The target is a DNA-binding MarR family transcriptional regulator from Actinomycetota.

Target sequence: MTEGHDRVDRIVAEWERERPDLDVSPQQLVGRLHRLGAALTERLLPVYAEFGLGEGDFDVLCALRRAGAPYERQPAELARTTMITTGAATKRVDRLEAAGLVTRARRDGDDGRAVRVRLTPAGKRLVDRAFTAHIANEQRLVASLDATDRAALERILRTWLADVAGEEA

Starting minibinder sequence: MKEEIAKKLREAAKSDDMGKEVDELAKELIKEVGSTDKAIEIAKELLKEVKKEEKDDETMALILAIYILIFVLEEIREAERRR

Folding the sequences together gives this model.
Amino acid sequence: MTEGHDRVDRIVAEWERERPDLDVSPQQLVGRLHRLGAALTERLLPVYAEFGLGEGDFDVLCALRRAGAPYERQPAELARTTMITTGAATKRVDRLEAAGLVTRARRDGDDGRAVRVRLTPAGKRLVDRAFTAHIANEQRLVASLDATDRAALERILRTWLADVAGEEA
Amino acid sequence: MKEEIAKKLREAAKSDDMGKEVDELAKELIKEVGSTDKAIEIAKELLKEVKKEEKDDETMALILAIYILIFVLEEIREAERRR
């Protein structure tokens, strides 16, 4: 208790008094990770907003950009790689298409259902600028961590995320 | 002039095809000010002013529309320089 006096420390102390029968120490990790996640989001969203993008818009543009030329993905793949519902992905694609940042293309021939979403030249220009700013901001956000702590945290989070959230590619 | 551009861009942001509306506005702006370089300068100044505002949905839509306008104008300028 002599070190640190943040909200998680206070919550744990209250629980230790009220339920001394329980080991509530996992809150030191889980509670802080939840609060850190929220705090990071608050620092990330303004950067997207500087480009007129919401987080969902930015995620879709980034997913297309990182696919490599010709910067396209199927809608179902977009929903999976941005961790949103298919309906939410469709709504975001509609908005981005109206803005001229993406296009929809149907595959001619065998199956008219094979729709692909592709980044336009304007979309690529925008996301490249927005992603550059996004990475600069993330570099600032982790700047207080030295190389040893970053490496340890990255290793721990990789293992923990795989265990709790399930699979990855 | 910036106020008129912002008004038209807000209307474009609400349309079914913002990209087309912005293409038309870019041509009108160049014609009105007589220079693609000047049109770009005006659009960039407007962007700086709007970025100072609270970022609600309408302001974010305007920011996006201004970026698209700048991109269209810059493409027109590049085409002019290549002839």

All structures and binding outcomes described here are computational predictions, not measurements.

## Valine at 63

Changing the binder's isoleucine 63 to valine is predicted to weaken binding. Ile63, on helix 4, rests against the target's Phe51 and Gly52, whereas the variant cannot be placed reliably. Valine is only one carbon smaller, which suggests that this contact needs isoleucine's full reach.

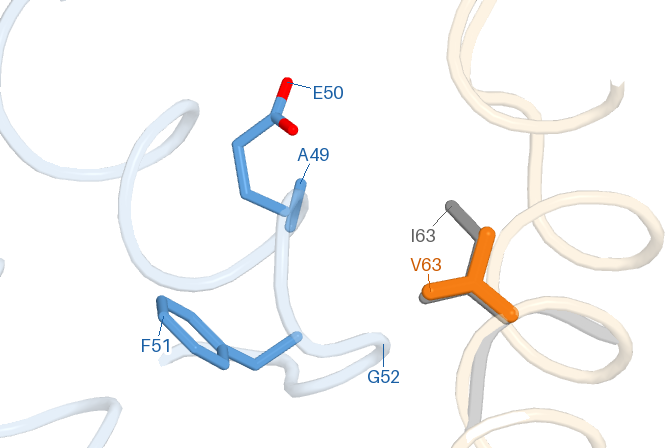
Isoleucine 63 to valine near target Phe51 and Gly52, with the old side chain in gray, the new in orange and target residues in blue. Only one of the repeated predictions is pictured each time, with dashes for its possible hydrogen bonds; the text goes by what most predictions agree on, which may be fewer bonds.

## Aspartate at 67

The replacement of tyrosine 67 with aspartate brings a large predicted loss. In the parent, the best design so far, this helix 4 ring lies against the target's Phe51 and Leu126. The variant has no dependable binding geometry, plausibly because a short, charged side chain cannot cover these hydrophobic residues.

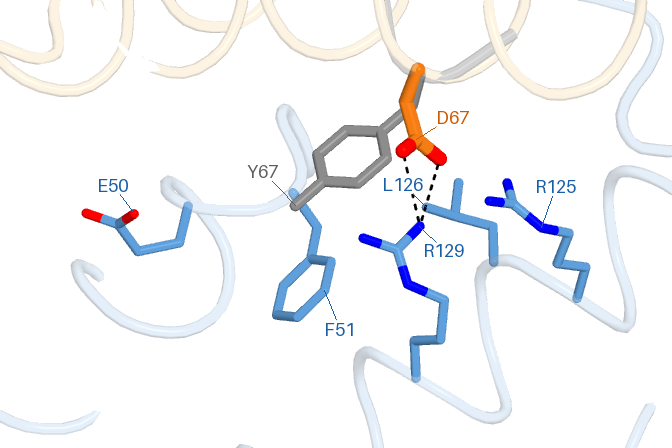
Tyrosine 67 to aspartate, beside target Phe51 and Leu126.

## Histidine at 51

Taking lysine 51 to histidine leaves computed binding about the same, and the parent is kept. Lys51, on binder helix 3, leans on the target's Glu50. Histidine preserves that contact and adds a hydrogen bond to the Glu50 backbone, with no evident net benefit.

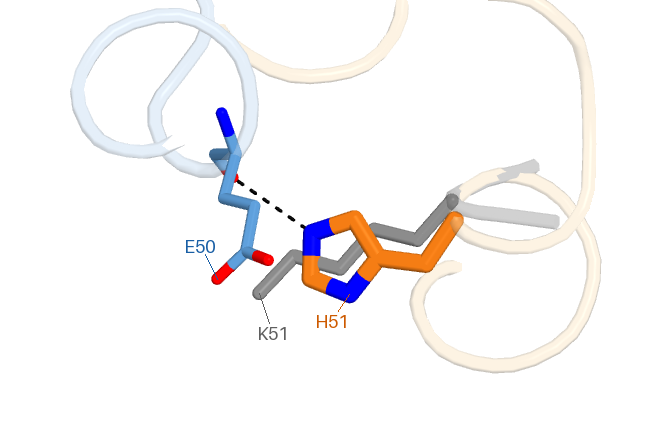
Lysine 51 to histidine, beside target Glu50.

## Isoleucine at 71

Predicted affinity holds steady on changing phenylalanine 71 to isoleucine, so the replacement is not adopted. Both side chains reach from helix 4 to the target's Ala122, Arg125 and Leu126, suggesting that an aromatic ring is not essential. Elsewhere, binder Ile68 gains contact with target Ala99 and binder Glu78 forms a salt bridge with Arg125, while binder Leu64 leaves target Leu101.

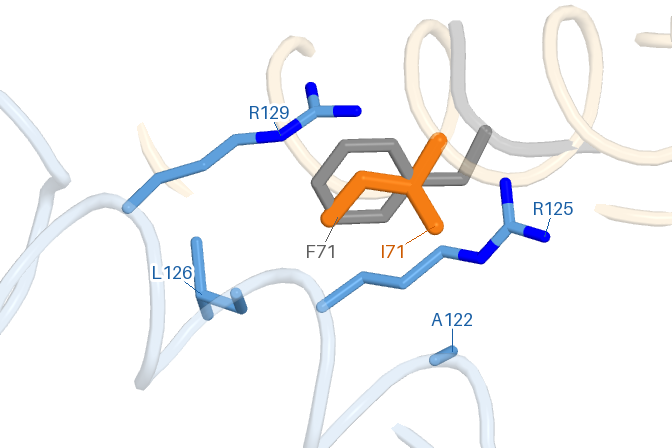
Phenylalanine 71 to isoleucine, among target Ala122, Arg125 and Leu126.

## Tryptophan at 60

Computed binding goes down sharply with the change of methionine 60 to tryptophan. Met60, on binder helix 4, lies across the target's Ala49, Gly52 and Leu53. The model finds no convincing arrangement for the variant, perhaps because a bulky, rigid indole cannot follow this surface as flexible methionine does.

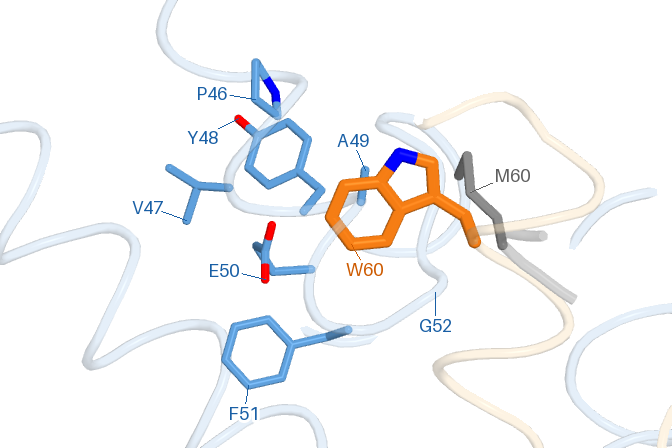
Methionine 60 to tryptophan, laid onto the parent's pose near target Ala49 and Gly52.

## Arginine at 67

Converting tyrosine 67 to arginine is computed to be unfavorable. The tyrosine's packing against target Phe51 and Leu126 gives way to an uncertain complex. Since both charges bring predicted losses here, the site probably prefers a broad, uncharged side chain.

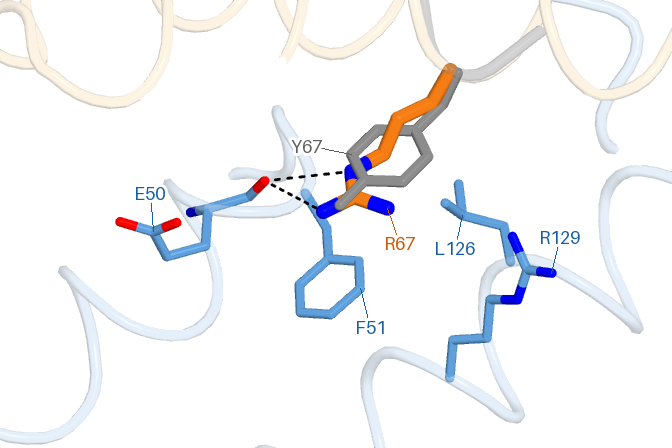
Tyrosine 67 to arginine, near target Phe51, Leu126 and Arg129.

## Glycine at 71

Predicted affinity falls on reducing phenylalanine 71 to glycine. No side chain remains to cover the target's Ala122, Arg125 and Leu126, and the binder's placement becomes doubtful. Lost packing is a likely cause, and glycine may also loosen the helix.

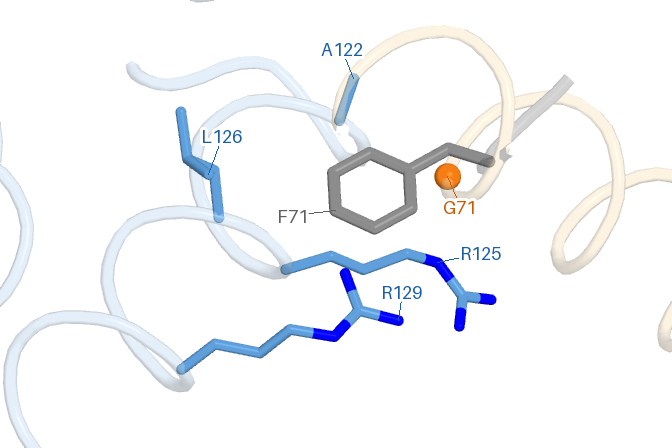
Phenylalanine 71 to glycine, opposite target Ala122, Arg125 and Leu126.

## Valine at 68

Shortening isoleucine 68 to valine gives a predicted gain, and this variant becomes the parent. Ile68, on binder helix 4, sits against the target's Leu101, while valine only grazes that residue and Ala99. These lighter contacts do not explain the improvement.

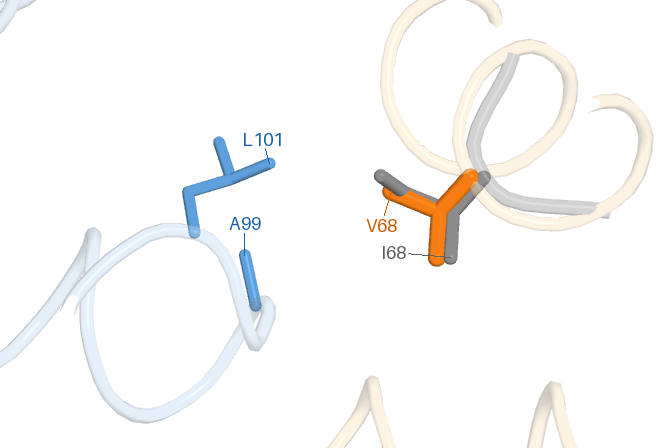
Isoleucine 68 to valine, beside target Ala99 and Leu101.

## Aspartate at 75

The change of glutamate 75 to aspartate is predicted to strengthen binding and is carried forward. Glu75, on binder helix 4, has no persistent partner on the target, but Asp75 forms a salt bridge with the target's Arg125. The charge is the same, so the shorter side chain presumably holds its carboxylate in a better position.

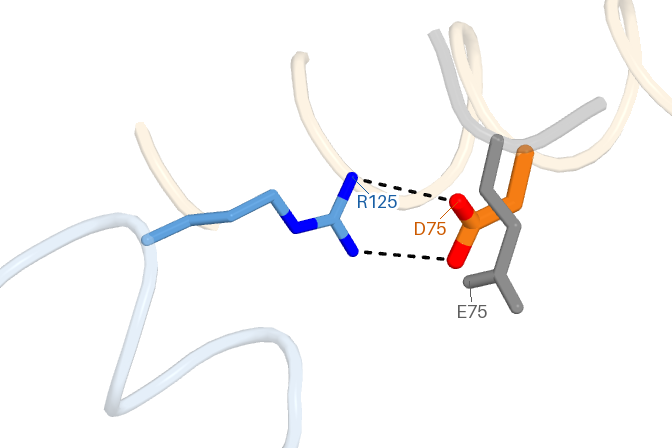
Glutamate 75 to aspartate, beside target Arg125.

## Valine at 71

Changing phenylalanine 71 to valine lowers predicted affinity. Valine still meets the target's Ala122 and Arg125 but no longer reaches Leu126. Binder Glu78 gains a salt bridge to Arg125, and binder Leu64 loses target Leu101. Both shifts also accompany the tolerated isoleucine, which points to the missing Leu126 contact as the likelier cause.

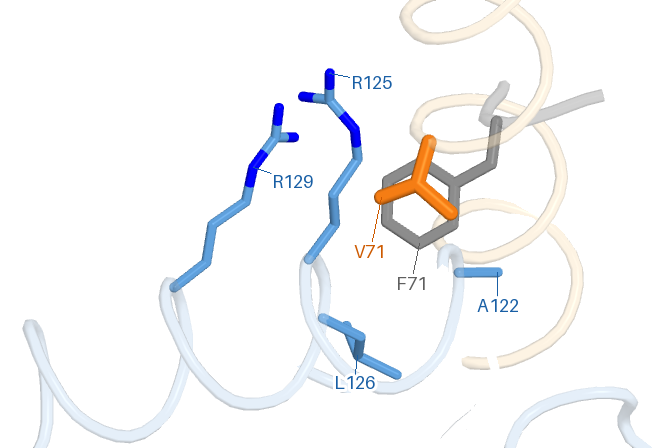
Phenylalanine 71 to valine, near target Ala122, Arg125 and Leu126.

## Glutamine at 75

A large predicted loss follows the change of aspartate 75 to glutamine. A neutral amide cannot reproduce the salt bridge to the target's Arg125, and the variant has no well-defined position on the target. Taken with the glutamate comparison, this suggests that both charge and length matter.

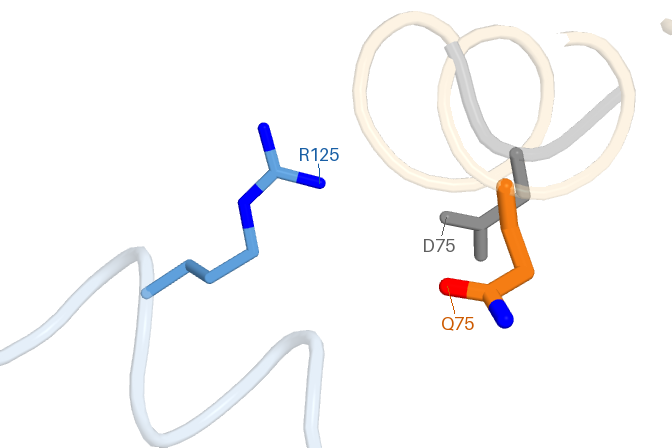
Aspartate 75 to glutamine, beside target Arg125.

## Tyrosine at 63

Enlarging isoleucine 63 to tyrosine is computed to be strongly unfavorable. Isoleucine fits against the target's Phe51 and Gly52, whereas tyrosine yields no trustworthy complex. With valine also disfavored, the site appears to accept only a narrow range of sizes.

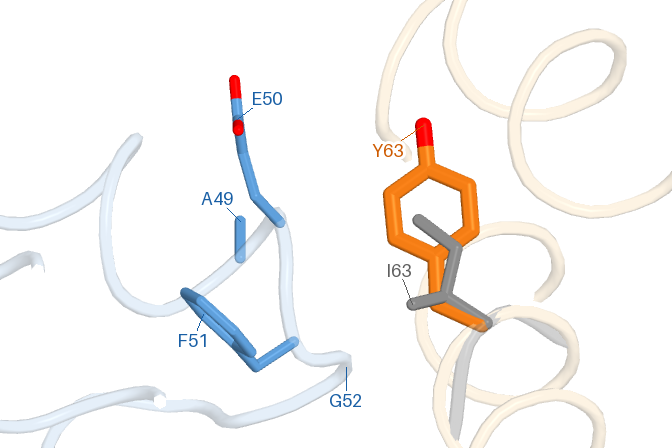
Isoleucine 63 to tyrosine, near target Phe51 and Gly52.

## Lysine at 64

Computed binding goes down on switching leucine 64 to lysine. From helix 4, lysine keeps leucine's contacts with the target's Gly52 and Leu101 and adds a salt bridge to target Asp57. The new ion pair may not repay the cost of bringing a charge into largely nonpolar surroundings.

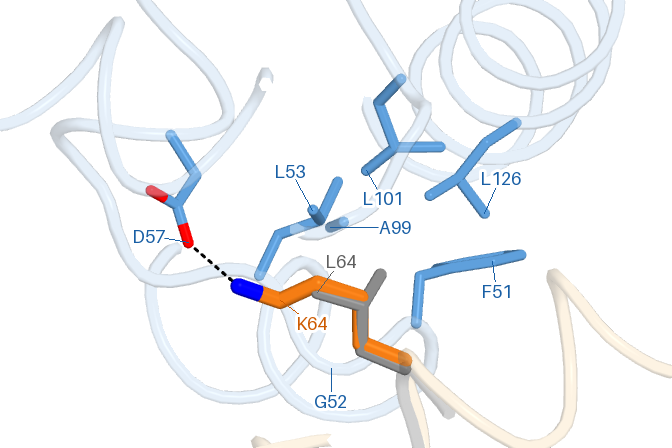
Leucine 64 to lysine, among target Gly52, Asp57 and Leu101.

## Glutamate at 71

Predicted affinity falls steeply with the change of phenylalanine 71 to glutamate. Glutamate stays against the target's Ala122 and Arg125 and forms salt bridges with Arg125 and Arg129. However, it gives up target Leu126, and binder Leu64 parts from target Leu101. Charge pairing seems a poor substitute for hydrophobic coverage here.

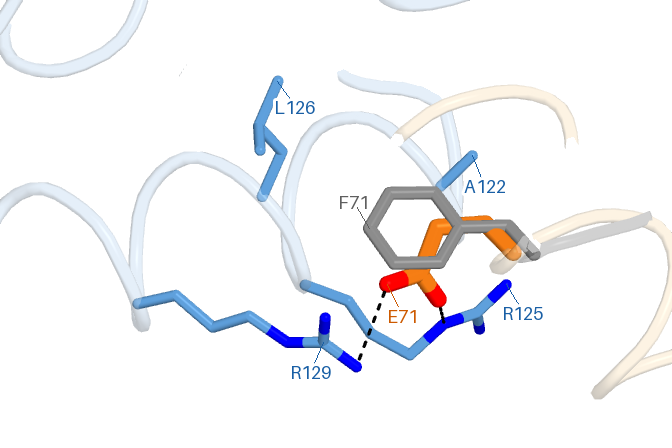
Phenylalanine 71 to glutamate, near target Arg125, Leu126 and Arg129.

## Arginine at 68

Taking valine 68 to arginine is predicted to weaken binding. Valine lightly touches the target's Ala99 and Leu101, and arginine merely brushes its Ala99, Gly100 and Ala122. The replacement adds bulk and charge without finding an acidic partner, which may account for the loss.

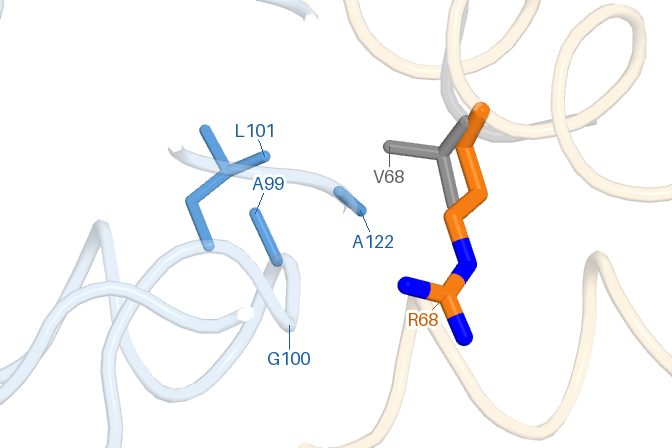
Valine 68 to arginine, near target Ala99, Gly100, Leu101 and Ala122.

## Alanine at 19

Predicted affinity rises markedly on changing glycine 19 to alanine, and the variant becomes the parent. With either residue, this position on binder helix 2 makes a backbone-to-backbone hydrogen bond with the target's Ala98, so its contacts do not explain the gain. Alanine favors helices more than glycine does and may steady the segment that presents this bond.

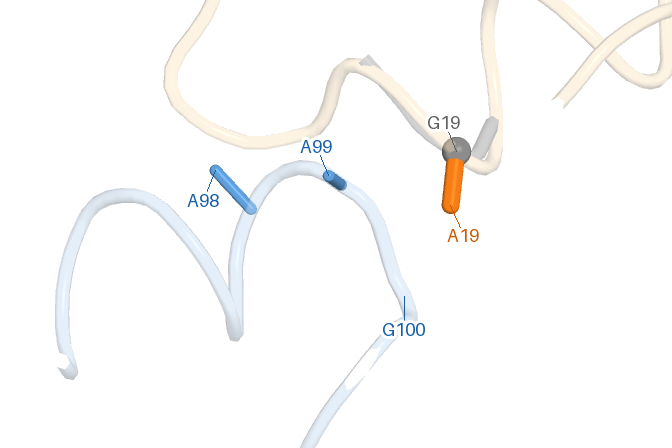
Glycine 19 to alanine, beside target Ala98, Ala99 and Gly100.

## Leucine at 71

The change of phenylalanine 71 to leucine gives a predicted loss. In the current parent, the ring touches the target's Ala122, Arg125, Leu126 and Arg129. Leucine keeps Ala122 and Arg125, and its backbone hydrogen bonds to the latter. Binder Lys51 also loses a hydrogen bond to the backbone of target Glu50, and binder Leu64 loses target Leu101. As with valine and glutamate, failure to reach Leu126 is a plausible cause.

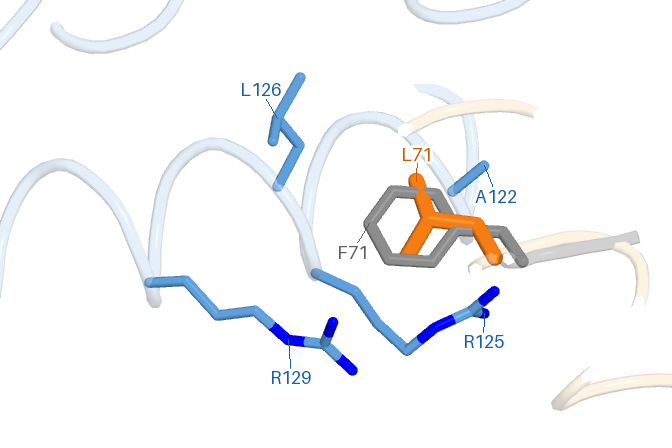
Phenylalanine 71 to leucine, among target Ala122, Arg125, Leu126 and Arg129.

## The resulting design

The best design carries three replacements: isoleucine 68 to valine, glutamate 75 to aspartate and glycine 19 to alanine. Its predicted binding is far stronger than that of the starting design, and its interface is modelled with confidence.

Final sequence: MKEEIAKKLREAAKSDDMAKEVDELAKELIKEVGSTDKAIEIAKELLKEVKKEEKDDETMALILAIYVLIFVLEDIREAERRR

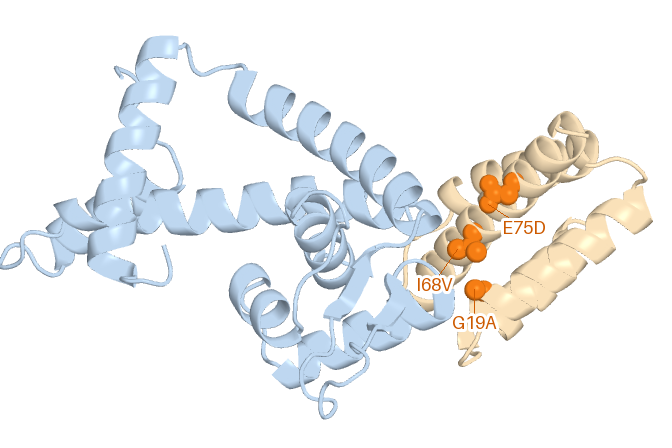
The final complex, with the target in pale blue, the binder in pale orange and the side chains that differ from the start as orange spheres.

The predictions favor a binder whose helix 4 presents a closely fitted hydrophobic face. Flexible Met60, medium-sized Ile63 and nonpolar Leu64 gather around the target's Gly52, while the ring of Tyr67 covers target Phe51 and Leu126. Position 71 is best served by a hydrophobic side chain that also reaches Leu126, as phenylalanine and isoleucine do, and position 68 by a small one such as valine.

Around this face, the predictions favor a short acid at 75 to pair with target Arg125, and alanine over glycine at 19, where binder Met18 and Ala19 hydrogen bond to the backbone of target Ala98. Binder Lys51 and Lys55 pair with target Glu50, although histidine is tolerated at 51. The changes to avoid, by these predictions, are large aromatics at 60 and 63, trimming 63 or 71 to valine, a neutral amide at 75, and the charges tried at 64, 67, 68 and 71, even where they offer a new salt bridge.